The target presents a binder with a mixed chemical problem. Its binding site lies mostly on helices, where an apolar patch of Phe5, Ile8, Ala9, Leu50 and Met53 sits beside a dense group of acids: Glu4, Glu11, Glu12, Glu15, Glu16 and Glu19. Further along, His45, Lys46, Lys48 and Lys71 add polar and basic character, with Asp60 and Asp67 nearby. A binder must therefore bury greasy side chains while answering charges of both signs. The target is an HPt domain-containing protein from Nitrosopumilus sp., and the binder is a nanobody.

Structures and binding outcomes alike are computed from models, and none has been tested by experiment.

Target sequence: MSDEFIKIATEEINEEISELDKLLSTCQNDANIFSSADKFQQHTHKIKGLSPMMGKEELDSFSAILDSLLKKMIGGMTINGIFNDMRDSVSLMKQSMSEPDCDLAEIKSRISKSLNNLK

Starting nanobody sequence: EVQLVESGGGLVQPGGSLRLSCAASGFTFVLIYAAWFRQAPGKEREGVSGIFIFRGRAYYADSVKGRFTISSDNAKNTVYLQMNSLRPEDTAVYYCARVYSDDDDDGPSTLYFYWGKGTLVTVSS

Residues are numbered sequentially along each chain, not by an antibody scheme. In the starting model, Phe52 of the binder covers the apolar patch, while Arg55 and Arg57 form salt bridges with the target's glutamates. This design is the first parent.

**Candidate 1: Tyr59Ile**

The first mutation is Tyr59Ile, in CDR2 of the binder. In the parent, Tyr59 packs only against Glu4 of the target.

So, the Tyr59Ile variant versus the parent: it is predicted to bind tighter, and it becomes the new parent.

Ile59 still packs against Glu4 and now also meets Phe5 and Ile8. A likely reason is that a purely apolar side chain suits these two apolar neighbours. Elsewhere, Val30 gains packing on His45 and the backbone of Asp102 gains a hydrogen bond to Lys48, while Ser109 loses its side-chain hydrogen bond to the Lys48 backbone.

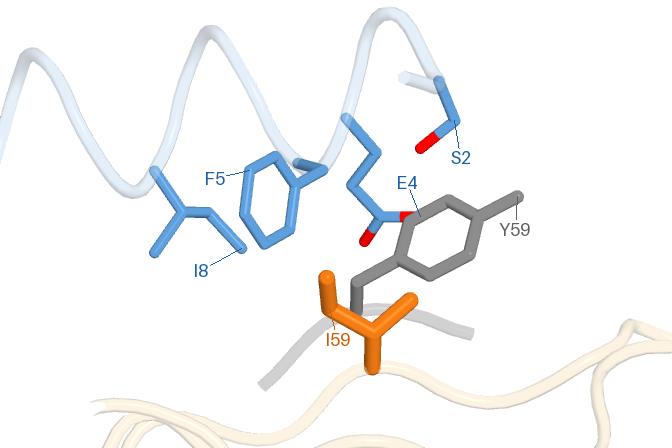
Close-up of Tyr59Ile with target residues Ser2, Glu4, Phe5 and Ile8; the old side chain is gray, the new one orange and the target's residues blue. Only one of the repeated predictions is pictured each time, with dashes for its possible hydrogen bonds; the text counts only contacts that most of the models share.

**Candidate 2: Ser109Gly**

Ser109Gly alters CDR3. Ser109 packs against the target's Pro52 and hydrogen-bonds to Asp60 through both its side chain and its backbone.

With Ser109Gly, the predicted association of this binder with the target seems to hold, and the parent is kept.

Gly109 retains the backbone hydrogen bond to Asp60 but loses the side-chain contacts, and the Asp102 backbone bond to Lys48 also disappears. The surviving backbone bond may be the more important part of this residue's role.

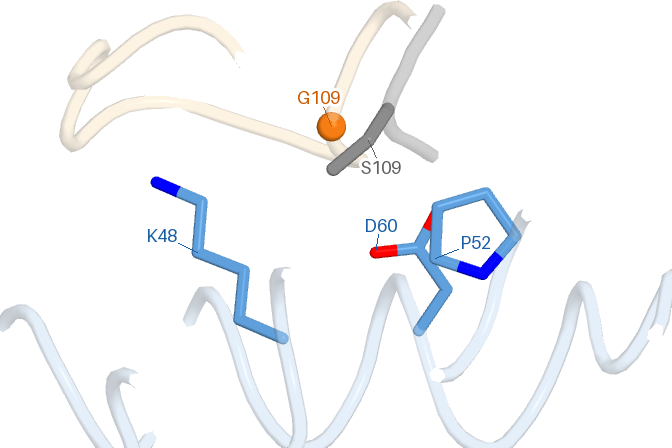
Close-up of Ser109Gly with target residues Lys48, Pro52 and Asp60.

**Candidate 3: Phe52Val**

Phe52Val shortens a CDR2 side chain. Phe52 packs against Phe5, Ile8, Ala9 and Glu12 of the target.

Predicted binding verdict, Phe52Val in the binder: much worsened. The parent stands.

The model finds no reliable placement for this variant, so new contacts cannot be read. Valine is apolar too, but it is smaller and has no ring, and it probably fills too little of the space that phenylalanine occupies.

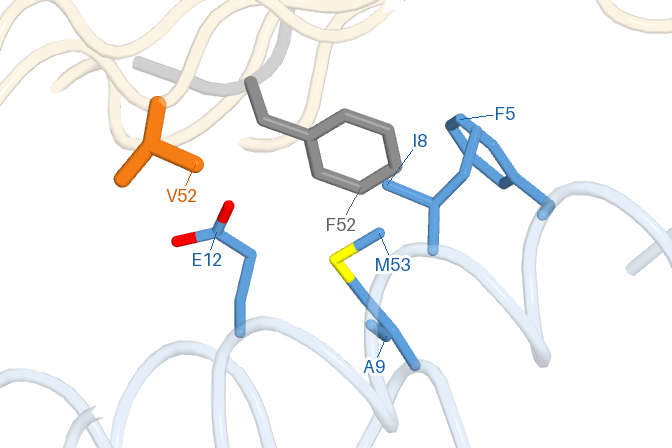
Close-up of Phe52Val with target residues Phe5, Ile8, Ala9, Glu12 and Met53.

**Candidate 4: Ile32Asp**

Ile32Asp places an acid in CDR1. Ile32 packs against Gly49 and Met53 of the target.

With Ile32Asp, this binder is predicted to grip the target far worse, and the parent is retained.

Again the modelled complex is too uncertain to show what Asp32 touches. The likely difficulty is that a charged carboxylate replaces an apolar side chain beside the apolar Met53.

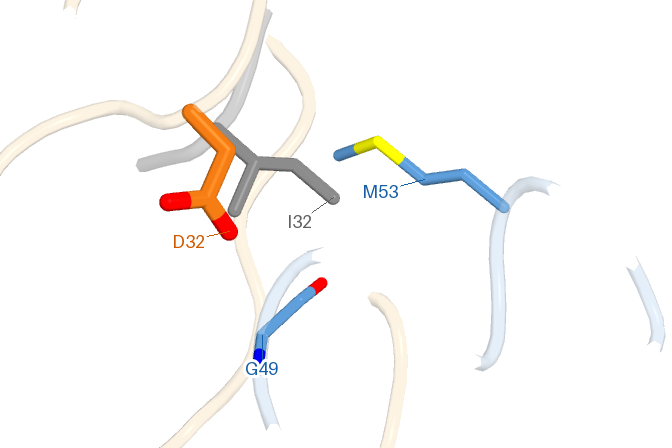
Close-up of Ile32Asp with target residues Gly49 and Met53.

**Candidate 5: Asp104Trp**

Asp104Trp exchanges a small acid in CDR3 for a large aromatic residue. Asp104 meets the target through its backbone, which hydrogen-bonds to Lys48.

Following Asp104Trp, this binder is expected to bind the target as tightly as the parent, which therefore remains in place.

Trp104 makes only slight contact with Lys48, and the backbone hydrogen bond is gone. The added bulk appears to find little target surface to cover, which may be why it brings no benefit.

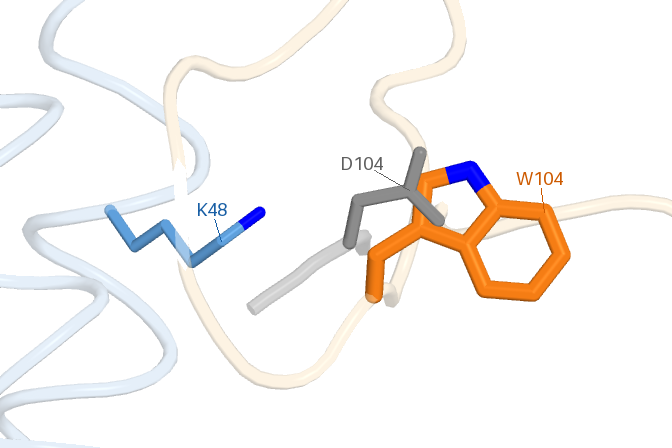
Close-up of Asp104Trp with target residue Lys48.

**Candidate 6: Arg55Glu**

Arg55Glu reverses a charge in CDR2. Arg55 packs against the target's Glu12 and Glu15 and forms a salt bridge with Glu16.

Variant Arg55Glu is annotated, by prediction, as strongly affinity-lowering. The parent is unchanged.

No dependable pose emerges, so the fate of Glu55 is unknown. Charge offers the simplest explanation: a negative side chain would face a cluster of negative side chains and could not replace the lost salt bridge.

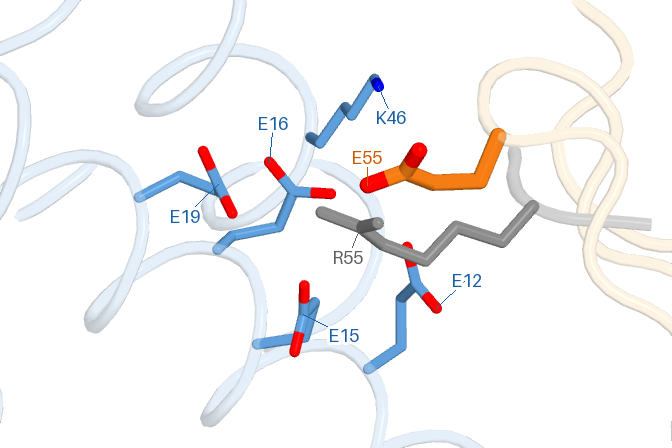
Close-up of Arg55Glu with target residues Glu12, Glu15, Glu16, Glu19 and Lys46.

**Candidate 7: Ser101Val**

Ser101Val introduces a modest apolar side chain in CDR3. Ser101 only grazes Gly49 and Pro52 of the target.

So, the Ser101Val variant versus the parent: they are predicted to bind the same, and the parent carries on.

Val101 packs against Gly49, while the Asp102 backbone loses its hydrogen bond to Lys48. The small gain in packing may simply be offset by that loss.

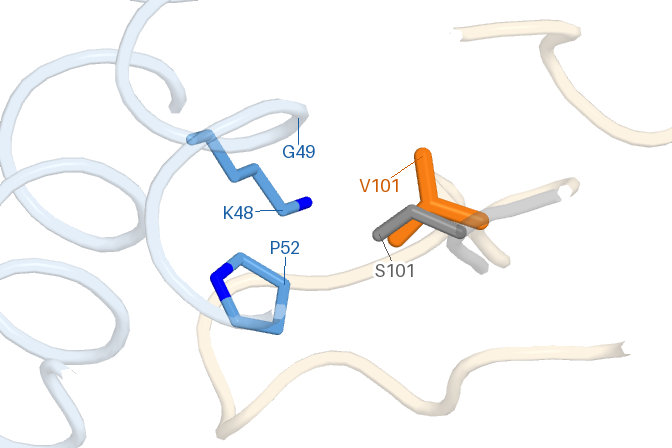
Close-up of Ser101Val with target residues Lys48, Gly49 and Pro52.

**Candidate 8: Ser101Phe**

Ser101Phe puts an aromatic ring at the same CDR3 position, where the parent's serine makes only light contact with Gly49 and Pro52.

With Ser101Phe, the predicted association of this binder with the target seems to improve greatly. This candidate becomes the new parent, carrying Tyr59Ile and Ser101Phe together.

Phe101 packs against His45, Lys48 and Gly49. The neighbouring loop changes too: Asp103 gains contacts with His45 and a backbone hydrogen bond to Lys71, whereas Asp102 and Asp104 lose their backbone bonds to Lys48 and Asp105 loses its salt bridge with Lys71. The larger side chain probably helps by covering surface that valine does not reach, though its own share cannot be separated from the loop's rearrangement.

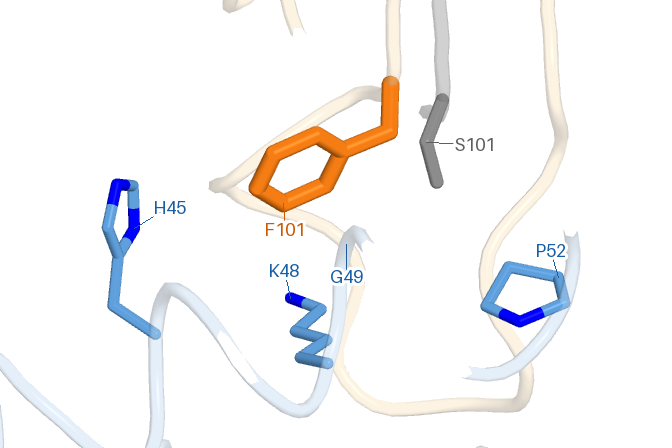
Close-up of Ser101Phe with target residues His45, Lys48, Gly49 and Pro52.

**Candidate 9: Tyr33Gly**

Tyr33Gly removes a side chain from CDR1. Tyr33 packs against Phe5 and Met53 of the target.

Predicted binding verdict, Tyr33Gly in the binder: much worsened. The parent is kept.

Gly33 has no lasting contact with the target, and Arg57 loses its salt bridge with Glu12. The loss of aromatic packing on two apolar residues is a plausible cause.

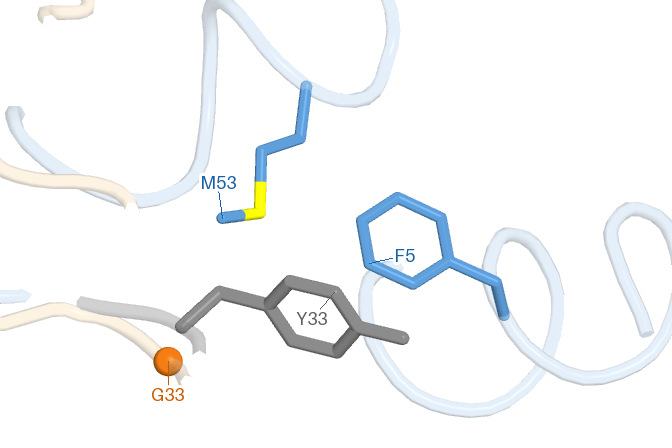
Close-up of Tyr33Gly with target residues Phe5 and Met53.

**Candidate 10: Phe52Glu**

Phe52Glu returns to the centre of CDR2, where Phe52 still packs against Phe5, Ile8, Ala9 and Glu12 of the target.

With Phe52Glu, this binder is predicted to grip the target far worse, and the parent stays.

The model gives no trustworthy position for Glu52. Like valine, glutamate lacks the aromatic ring, so loss of that ring's packing is a reason that fits both replacements.

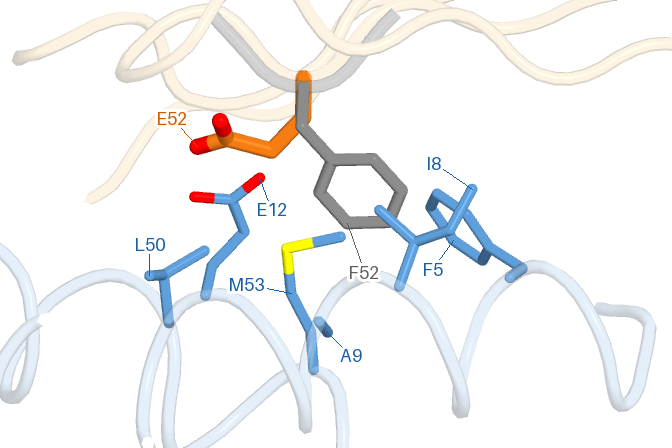
Close-up of Phe52Glu with target residues Phe5, Ile8, Ala9, Glu12, Leu50 and Met53.

**Candidate 11: Ser109Gly**

Ser109Gly is tried again, now in the parent with Phe101. Here the Ser109 side chain hydrogen-bonds to the Lys48 backbone and to Asp60, and its own backbone also bonds to Asp60.

Following Ser109Gly, this binder is expected to bind the target as tightly as the parent, which is not replaced.

Gly109 keeps only the backbone bond to Asp60, and the Asp103 backbone bond to Lys48 is lost. As before, the side-chain hydrogen bonds seem to add little to the predicted affinity.

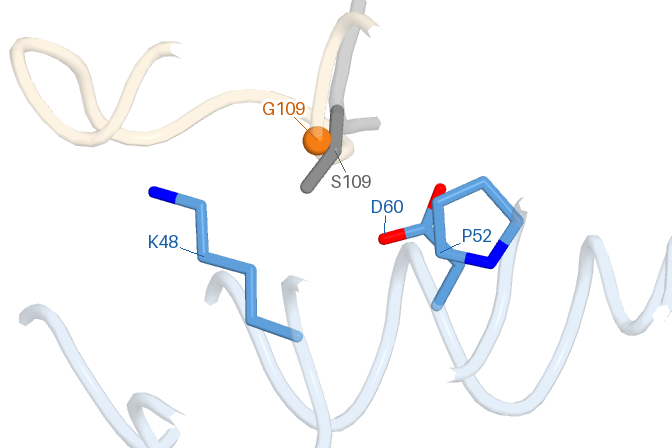
Close-up of Ser109Gly, in the parent with Phe101, with target residues Lys48, Pro52 and Asp60.

**Candidate 12: Pro108Ser**

Pro108Ser swaps a rigid CDR3 residue for a small polar one. Pro108 lies against Asp60 and Ser61 of the target with only marginal contact.

Variant Pro108Ser is annotated, by prediction, as affinity-preserving, and the parent remains.

Ser108 touches the same two residues just as lightly. With so little contact before or after, a neutral result is unsurprising.

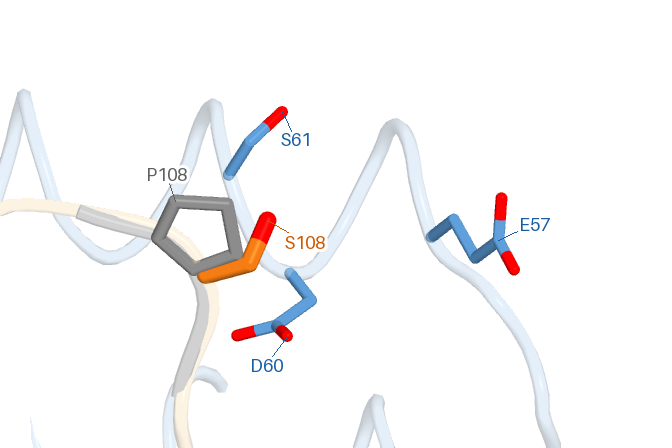
Close-up of Pro108Ser with target residues Glu57, Asp60 and Ser61.

**Candidate 13: Ile53Leu**

Ile53Leu exchanges one apolar CDR2 side chain for another of the same size. Ile53 has no lasting contact with the target.

So, the Ile53Leu variant versus the parent: they are predicted to bind the same. The parent holds its place.

Leu53 makes no lasting contact either, so the mutation probably changes nothing that the target encounters.

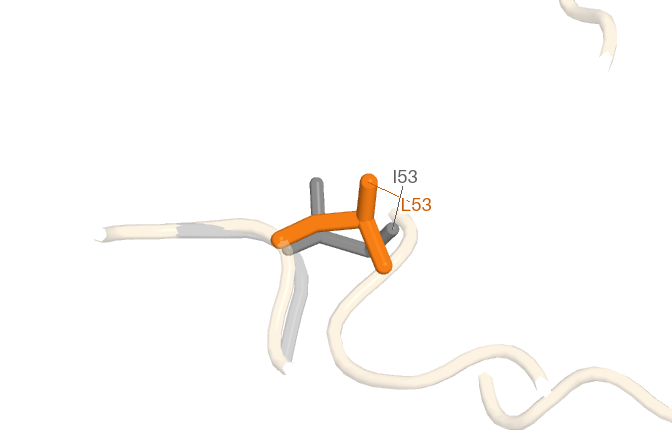
Close-up of Ile53Leu, with no target residue close enough to be drawn.

**Candidate 14: Ser109Asn**

Ser109Asn offers a longer polar side chain in CDR3. Ser109 hydrogen-bonds through its side chain to the Lys48 backbone and Asp60, and through its backbone to Asp60.

With Ser109Asn, the predicted association of this binder with the target seems to hold, and the parent is again retained.

Asn109 preserves all these hydrogen bonds and adds packing on Lys48. The extra contact brings no predicted gain, perhaps because the polar role was already filled by serine.

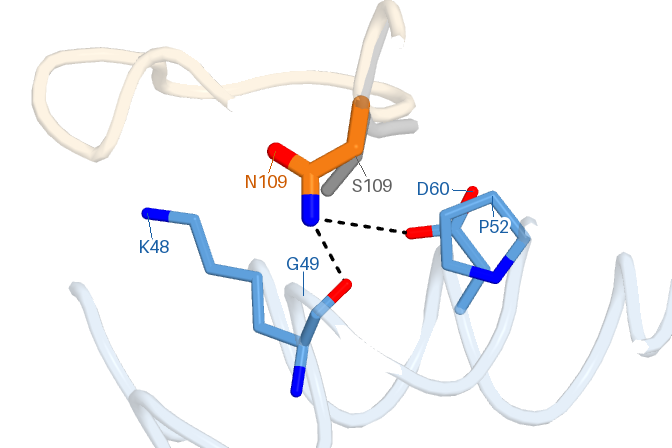
Close-up of Ser109Asn with target residues Lys48, Gly49, Pro52 and Asp60.

**Candidate 15: Ala58Ser**

Ala58Ser adds a hydroxyl group in CDR2. Ala58 is only marginally in contact with Glu4 and Ile8 of the target.

Predicted binding verdict, Ala58Ser in the binder: steady. The parent is unchanged.

Ser58 has the same marginal contacts, and the small hydroxyl group apparently finds no useful partner.

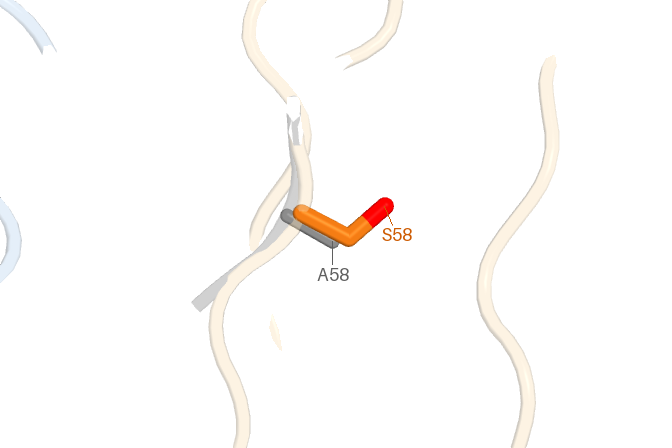
Close-up of Ala58Ser, with no target residue close enough to be drawn.

**The resulting design and what the site favors**

The best design overall is the parent from candidate 8, with Tyr59Ile and Ser101Phe. It is predicted to bind far better than the starting nanobody.

Final nanobody sequence: EVQLVESGGGLVQPGGSLRLSCAASGFTFVLIYAAWFRQAPGKEREGVSGIFIFRGRAIYADSVKGRFTISSDNAKNTVYLQMNSLRPEDTAVYYCARVYFDDDDDGPSTLYFYWGKGTLVTVSS

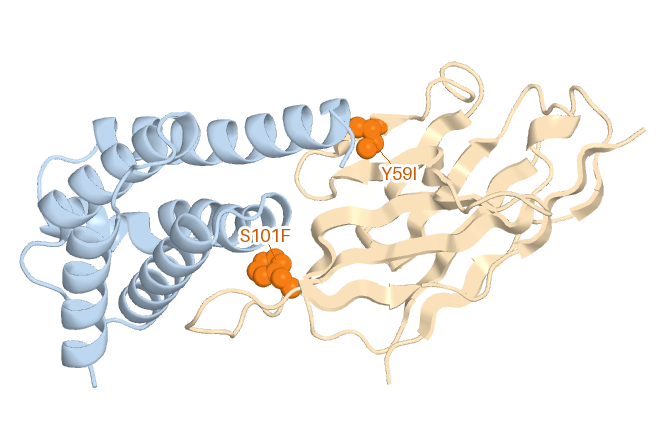
The whole final complex, with the target pale blue, the binder pale orange and the side chains that differ from the start shown as orange spheres.

The predictions favor a binder that covers the apolar patch and answers the acids around it. Position 52 wants phenylalanine: neither a smaller apolar residue nor an acid replaces it. Position 32 favors an apolar side chain over an acid, and position 33 needs more than glycine, with tyrosine the only side chain shown to serve. At position 59, isoleucine is preferred to tyrosine beside Phe5 and Ile8.

Position 55 calls for a positive charge facing the glutamates, and an acid there should be avoided. Arg57 also forms salt bridges with them, but no mutation tests it directly. At position 101, phenylalanine is favored where serine and valine are not, although the accompanying loop changes leave the exact cause open.

Positions 53, 58, 104, 108 and 109 tolerate the substitutions tried. They offer room for changes made for other reasons, but these predictions give little cause to expect tighter binding from them.